Recognition of a bacterial UPF0102 protein by a minibinder

A surface that mixes oily and charged side chains poses a chemical problem: a partner must shield the nonpolar groups from water while leaving the charges solvated or paired. The site considered here, on the bacterial UPF0102 protein SAMN02745190_02414, was of this kind. It combined phenylalanines on strands with methionine, tryptophan and basic residues on a helix, bordered by loops.

Target sequence: MNTKPLGNFGENVAADYLRQKRYTIMERQYRCKIGEIDIIARDNTGTVVFVEVKTRRNDNYGQPALAVTKHKQGKIIRTAMWYAHLKRFTQINFRFDVIEVYMYPNGEYRVQHYINAFEV

Starting sequence of the 68-residue minibinder: EEPEFSFSLDFPLAFLDYEKNEDLFLEDILEEEDEEDEEENRKFKKKYKKFVKEVKKYVEKKYGIKVD

Computed backbone of the complex, before any changes:
Amino acid sequence: MNTKPLGNFGENVAADYLRQKRYTIMERQYRCKIGEIDIIARDNTGTVVFVEVKTRRNDNYGQPALAVTKHKQGKIIRTAMWYAHLKRFTQINFRFDVIEVYMYPNGEYRVQHYINAFEV
Amino acid sequence: EEPEFSFSLDFPLAFLDYEKNEDLFLEDILEEEDEEDEEENRKFKKKYKKFVKEVKKYVEKKYGIKVD
């Protein structure tokens, strides 16, 4: 199985998880000339949340969340700033989260949500 | 119990820190395959550079600092 169908499923799971937590999905697979963001959502406090979705197979279950590389963080931050500029957001709180989706062979999955996953 | 890492991440400040520490950015990520791509990229570079200047002004005003 190639990783593209698995990643698409993981992003759908993450989006559903966020909706269940009362987030409003603003964008899915946002892309511009300087980068990509998997999910952009707004939580119930009005914070705009930029989400990186990682889909993993069962063999990584229980491990700490893998750090998003400094290079990847920079691309996400740059893309998020550009998005906020285009939307003319001012004085809005922003947050960077990671959602890990663990896939098991039996079709089961688990979601782990890391709030404020970027360190600067 | 607050988040494990700093949410005091000031988004504009983190952005400028990334821009300062990463040498090339636009020219490394923009592809030019024909004249339309070149013109489109030129327009994008102009808008982006203006945006970066706006972020620098915001940070300088908010924190009372100078940004190179």

All structures and effects on binding were computer predictions, not measurements. Each variant was compared with the working design, meaning the best design up to that point, and its replacements were dropped unless stated otherwise.

The first variant combined p.Phe15Glu and p.Tyr48Gln and was predicted to be strongly deleterious. In the starting binder, Phe15 of helix 1 lay against target Arg78 and Met81, while Tyr48 of helix 3 met target Ile34 and Trp82. The variant could not be placed reliably on the target. Exchanging both rings for polar groups probably removed important nonpolar surface, although the share of each was unknown.

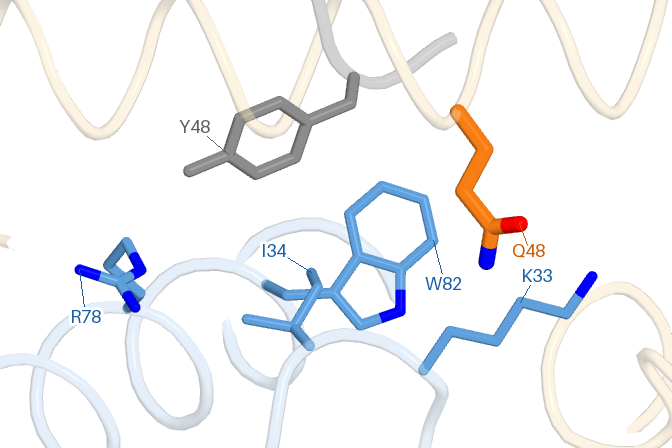
The p.Tyr48Gln replacement, with the old side chain in gray, the new one in orange, and target Lys33, Ile34, Arg78 and Trp82 in blue. Each close-up shows one of several predicted models, with close polar atoms joined by dashes; a bond that most other predictions lack is treated as absent in the text.

The pair p.Phe11Gln and p.Phe15Trp, both in helix 1, was predicted to be deleterious. Binder Phe11 had occupied a hydrophobic patch formed by target Ile77, Ala80, Met81, Phe94 and Phe96. Again no dependable binding geometry emerged. An amide would be poorly satisfied in that patch, and the larger indole at position 15 may also have been hard to accommodate.

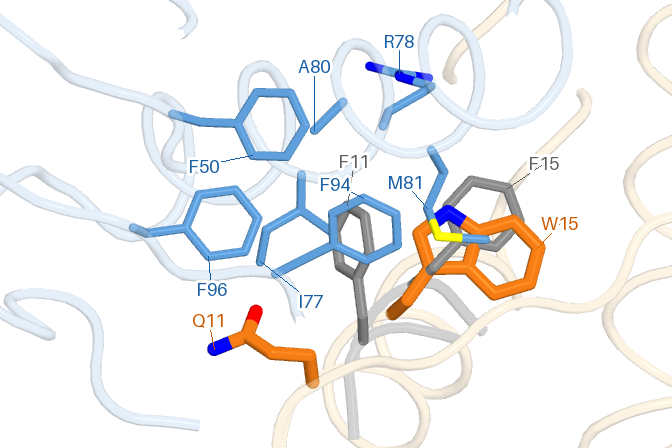
The p.Phe11Gln and p.Phe15Trp variant laid onto the earlier pose, near target Ile77, Arg78, Met81, Phe94 and Phe96.

For p.Glu2Asp with p.Phe11Ile, the predicted effect was beneficial. Binder position 2, in the N-terminal loop, made no persistent contact with either side chain. Ile11 retained target Phe94 and Phe96 but gave up Ile77, Ala80 and Met81. A compact, branched hydrocarbon may have fitted more easily than the ring, though the contacts alone did not explain the gain. Both replacements entered the working design.

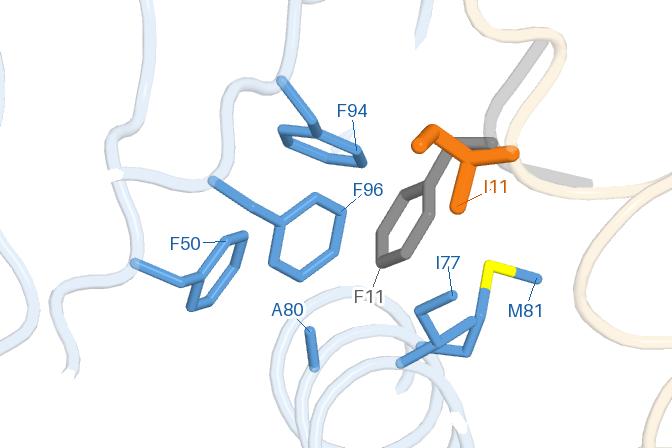
The p.Phe11Ile replacement among target Phe50, Ile77, Ala80, Met81, Phe94 and Phe96.

Combining p.Ile11Leu with p.Phe51Ser was predicted to be strongly deleterious. Binder Ile11 had touched target Phe94 and Phe96, and Phe51 in helix 3 had covered target Met81, Trp82 and His85. The variant had no reliable bound position. Since leucine preserved hydrocarbon character, whereas serine put a small hydroxyl group in place of a broad ring, position 51 was the likelier cause.

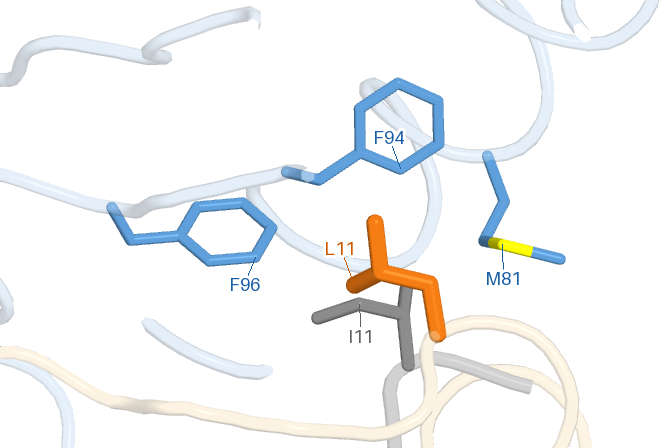
The p.Ile11Leu replacement, superimposed on the earlier pose, with target Met81, Phe94 and Phe96.

The replacements p.Pro12Leu and p.Lys47Ala were together predicted to be beneficial. In binder helix 1, Pro12 had only grazed target Met81, whereas Leu12 settled against it. Position 47 in helix 3 remained at the fringe of target Trp82. Elsewhere, binder Ser6 gained target Phe94 and binder Phe7 gained target Phe50 and Phe96, while Ile11 lost its contact with Phe94. Leucine's reach and its compatibility with a helix may have helped, but neither change was tested alone. Both were carried forward.

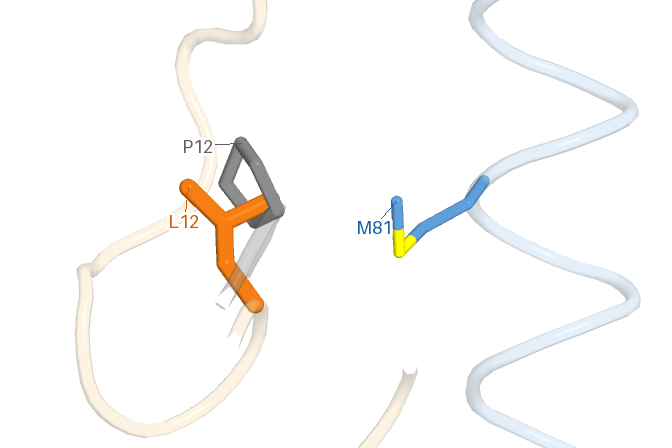
The p.Pro12Leu replacement beside target Met81.

On its own, p.Glu19Val was predicted to be neutral. Glu19 in binder helix 1 had formed a salt bridge with target Arg78, and valine made no lasting contact. Binder Tyr48 also exchanged its hydrogen bond to that arginine for packing. The salt bridge apparently contributed little overall, as is common when water competes for both charges.

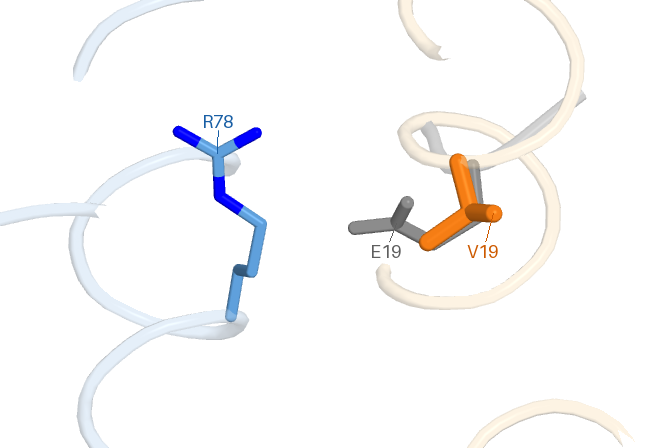
The p.Glu19Val replacement and target Arg78.

A strongly deleterious effect was predicted for p.Phe44Val with p.Phe51Glu, both in helix 3. Binder Val44 kept target Ile34 and Trp82 but no longer reached Lys33. Binder Glu51 kept only target His85, losing Met81 and Trp82. The likely cost was thinner hydrophobic cover around the target's tryptophan, compounded by a carboxylate next to nonpolar surface.

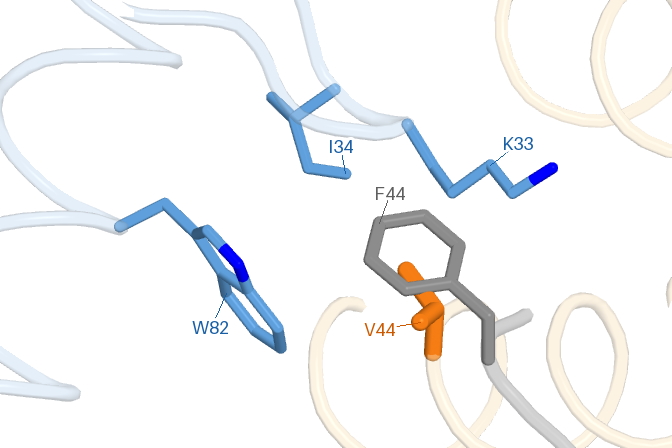
The p.Phe44Val replacement with target Lys33, Ile34 and Trp82.

The variant bearing p.Ile11Leu and p.Ala14Phe was predicted to be neutral. In the working design, Ile11 now met target Ile77, Phe96 and Glu119, and leucine traded the last of these for Met81. Binder Ala14 had scarcely reached target Ile77, whereas phenylalanine lay against Gly74, Ile77 and Val120. That added surface may have been offset, because binder Phe7 lost target Phe50 and binder Tyr18 lost target His71. Leucine appeared tolerable at position 11, which strengthened the earlier suspicion of Ser51.

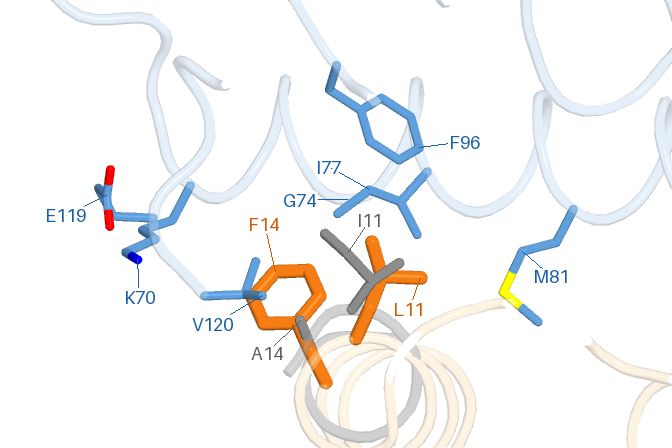
The p.Ile11Leu and p.Ala14Phe replacements near target Gly74, Ile77, Met81, Phe96, Glu119 and Val120.

In the N-terminal loop, p.Ser6Phe with p.Phe7Leu was predicted to be strongly deleterious. Binder Phe7 had nestled among target Phe50, Met81, Ala84, Phe94 and Phe96, of which leucine retained only Met81 and Phe94. Binder residue 6 moved from target Phe94 to Thr90, Gln91 and Ile92. Underfilling of the aromatic pocket was a plausible explanation, and the new contacts evidently did not compensate.

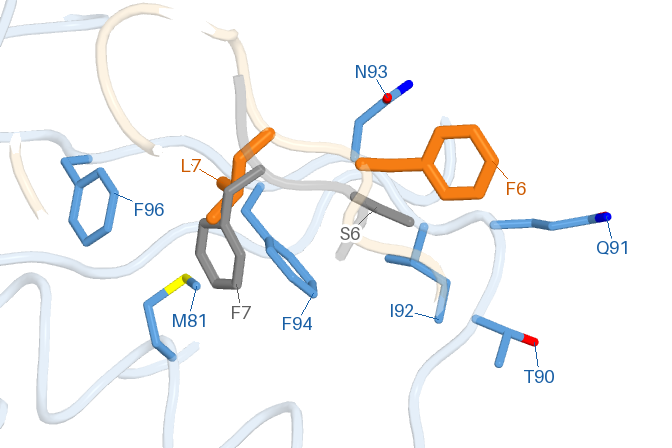
The p.Ser6Phe and p.Phe7Leu replacements with target Met81, Thr90 through Phe94, and Phe96.

The prediction for p.Ile29Leu with p.Leu30Phe was neutral. Binder residue 29, in helix 2, still rested on target Ile34, and residue 30, in the following loop, still rested on target Lys33, which binder Glu40 now also touched. This edge of the interface seemed to accept nonpolar side chains of differing shape.

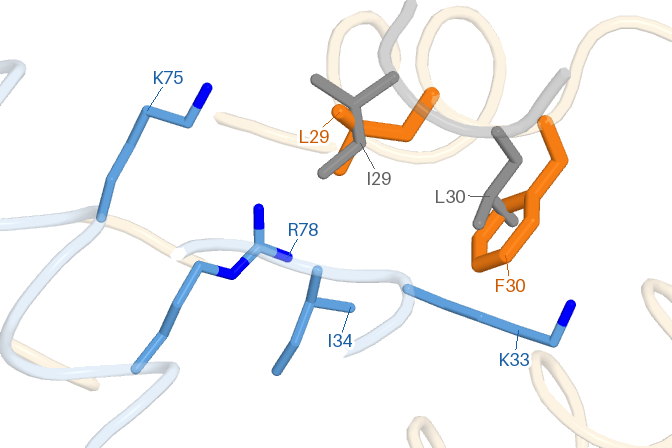
The p.Ile29Leu and p.Leu30Phe replacements beside target Lys33, Ile34, Lys75 and Arg78.

Together, p.Leu30Tyr and p.Val55Trp were predicted to be deleterious. Binder Tyr30 lost the contact that leucine had made with target Lys33. In helix 3, Trp55 touched target Met81 just as valine had, so its extra bulk found no new partner. Either the lost contact or crowding by the indole could have been responsible.

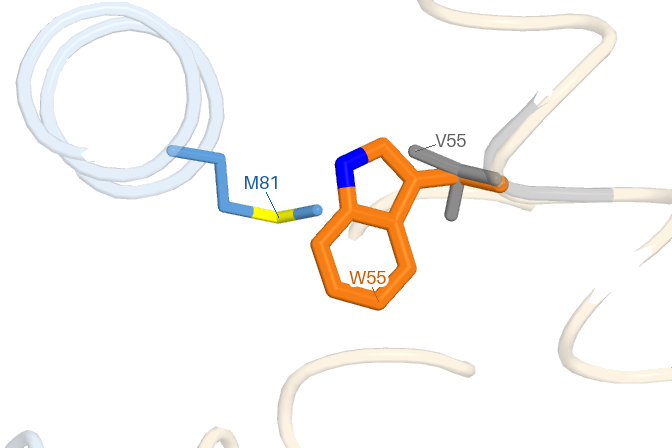
The p.Val55Trp replacement next to target Met81.

Within helix 2, p.Phe25Leu and p.Ile29Asp had a neutral predicted effect. Binder Phe25 had leaned on target His71, whereas leucine only brushed His71 and Arg78. Binder Asp29 kept the contact with target Ile34 and added salt bridges to Lys75 and Arg78, and binder Glu40 paired with target Lys33. Acidic groups suited this basic rim, but desolvation and looser packing may have cancelled their benefit.

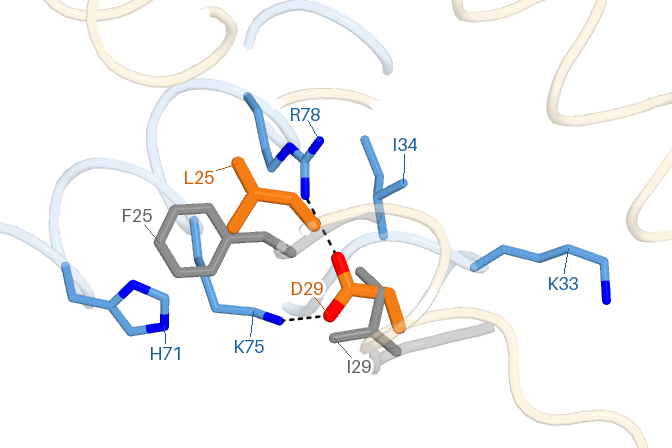
The p.Phe25Leu and p.Ile29Asp replacements with target Lys33, Ile34, His71, Lys75 and Arg78.

The combination of p.Glu4His and p.Glu19Met was predicted to be deleterious. Binder loop residue 4 shifted from a glancing contact with target Phe89 to equally faint ones with Thr90 and Gln91. Met19 lost the salt bridge to target Arg78, and the hydrogen bond from binder Tyr48 moved to that arginine's backbone. Because valine had given up the same salt bridge without penalty, its loss alone was an unconvincing explanation, and the cause remained unclear.

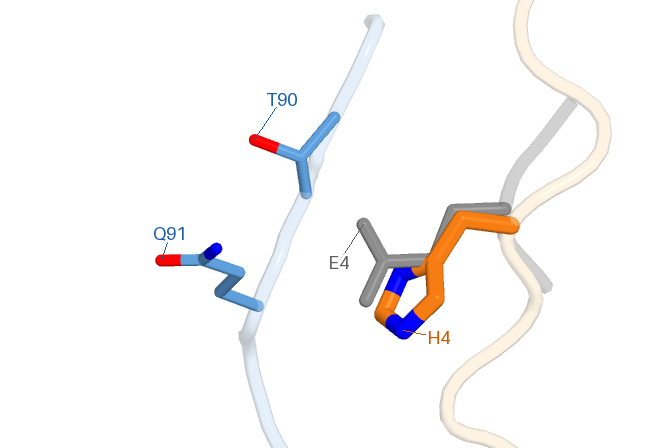
The p.Glu4His replacement near target Thr90 and Gln91.

Pairing p.Phe44Trp with p.Tyr48Thr gave a strongly deleterious prediction. Binder Trp44 preserved the contacts with target Lys33, Ile34 and Trp82. Binder Tyr48, however, had both covered target Ile34 and Trp82 and hydrogen-bonded to Arg78, whereas threonine hardly reached the nonpolar pair and lost the bond. This suggested that a hydroxyl was of little use here without the ring's length and surface, although the tryptophan may have contributed.

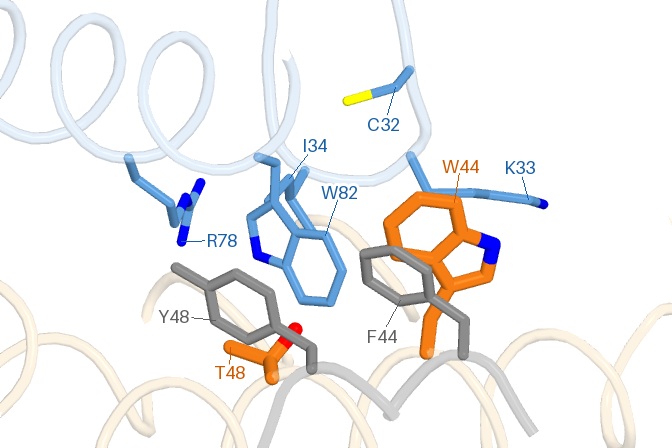
The p.Phe44Trp and p.Tyr48Thr replacements among target Cys32, Lys33, Ile34, Arg78 and Trp82.

The variant with p.Phe44Leu and p.Phe51Ile was predicted to be deleterious. Binder Leu44 kept the same target partners, and Ile51 retained target Trp82 and His85. Target Met81, however, lost contact with binder positions 51, 12 and 55. New salt bridges from binder Asp37 and Glu40 to target Lys33 did not rescue the design. The penalty was milder than with valine and glutamate at these positions, suggesting that larger aliphatic groups stood in for the rings only in part.

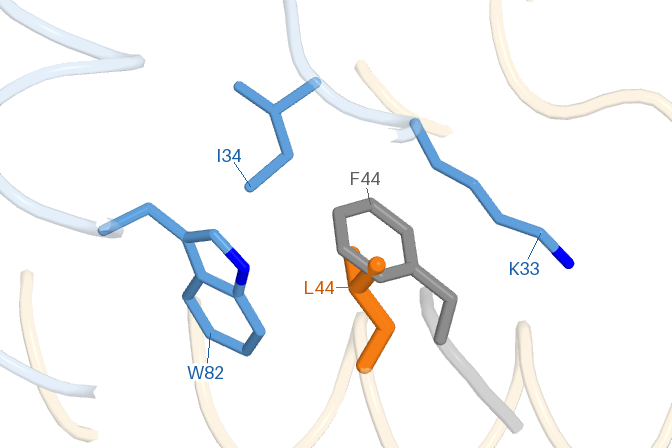
The p.Phe44Leu replacement beside target Lys33, Ile34 and Trp82.

For p.Tyr18Asp with p.Asn41Glu, the predicted effect was deleterious. Tyr18 in binder helix 1 had stretched across target His71, Gly74, Lys75 and Arg78, whereas aspartate offered only a salt bridge to Arg78. In helix 3, Glu41 lost the hydrogen bond that asparagine had made to target Lys33, and Tyr48 lost its bond to target Arg78. Complementary charge seemed a poor substitute for close fit.

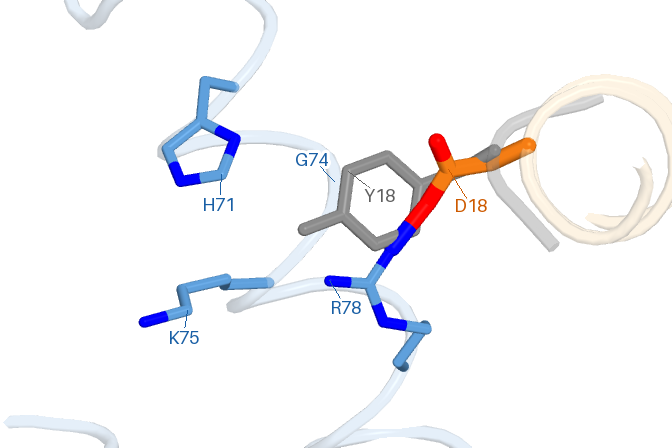
The p.Tyr18Asp replacement with target His71, Gly74, Lys75 and Arg78.

The single replacement p.Ser6Leu was predicted to be neutral. This binder loop residue left target Phe94 for Gln91 and Ile92, much as phenylalanine had done. Tolerance of that shift pointed to the loss of binder Phe7 as the likelier problem in the earlier variant at positions 6 and 7.

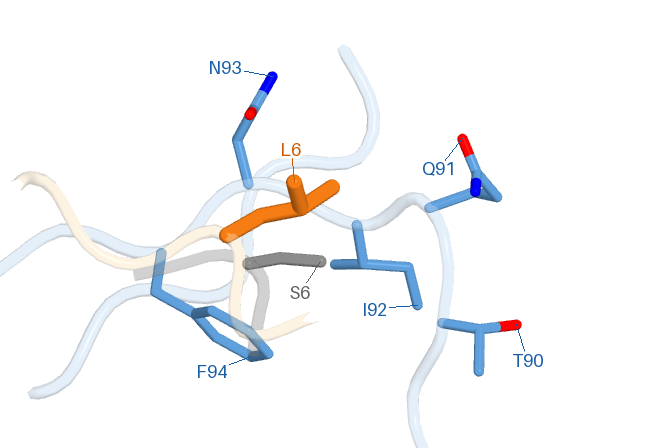
The p.Ser6Leu replacement alongside target Thr90 through Phe94.

Introducing p.Ile11His with p.Val55Phe was predicted to be strongly deleterious. Binder His11 kept target Phe96 but lost Ile77 and Glu119, and binder Phe15 also parted from target Ile77. Phe55 merely maintained valine's contact with target Met81. A polar imidazole probably suited the hydrophobic patch poorly, although an aromatic ring at position 55 had now twice accompanied a decline.

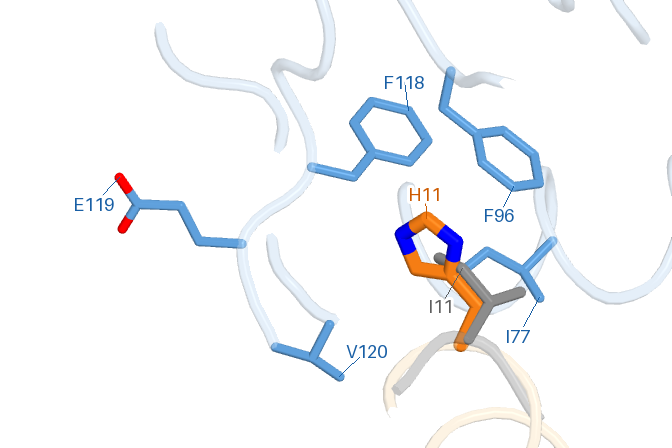
The p.Ile11His replacement near target Ile77, Phe96, Phe118, Glu119 and Val120.

Made alone, p.Glu4Ser was predicted to be beneficial. Binder Glu4 had only skimmed target Phe89, whereas serine sat against target Met81. Its neighbours engaged as well: binder Asp2 touched and hydrogen-bonded to target His85, and binder Pro3 met target Ala84. A small, uncharged side chain apparently let the loop lie closer to the surface. The replacement was kept.

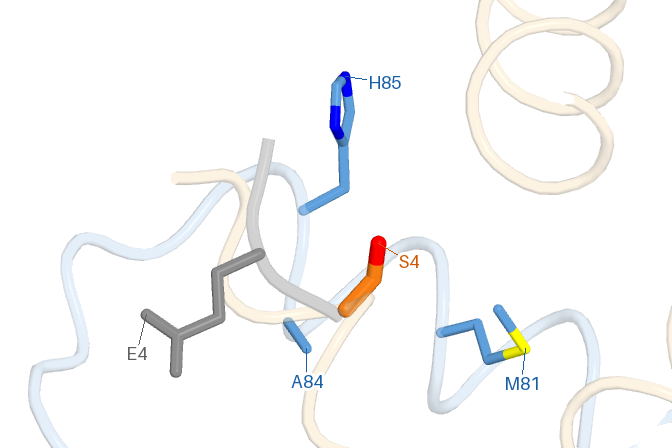
The p.Glu4Ser replacement, with the old binder laid onto the new pose, beside target Met81, Ala84 and His85.

This variant was the best design overall, carrying p.Glu2Asp, p.Glu4Ser, p.Phe11Ile, p.Pro12Leu and p.Lys47Ala. It was predicted to be far better than the starting binder, and its interface was modelled with confidence.

Final sequence: EDPSFSFSLDILLAFLDYEKNEDLFLEDILEEEDEEDEEENRKFKKAYKKFVKEVKKYVEKKYGIKVD

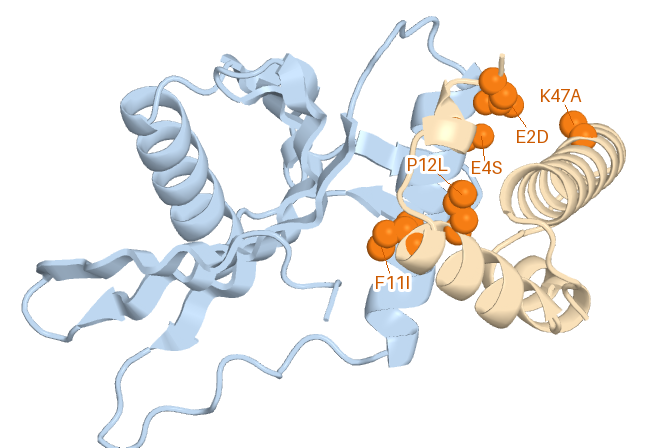
The final complex, with the target in pale blue, the binder in pale orange and the side chains that differ from the start as orange spheres.

Taken together, the predictions favored a binder that covered this target's nonpolar surface with closely fitting side chains. On one side, binder Phe7 filled the pocket lined by target Phe50, Phe94 and Phe96, supported by an aliphatic residue at position 11, leucine at 12 and a small serine at 4. Binder Phe15 and Tyr18 lay along the target helix, while the rings of binder Phe44, Tyr48 and Phe51 surrounded target Trp82 and reached its neighbours Ile34 and Met81. Most of these preferences were inferred from paired replacements, and only the benefit of Ser4 was isolated.

Binder positions 6, 14, 19, 25 and 29 allowed more latitude, and added salt bridges brought no evident advantage. The predictions weighed against polar groups at position 11, bulky rings at 55 and, above all, trading the aromatic anchors for smaller or charged side chains.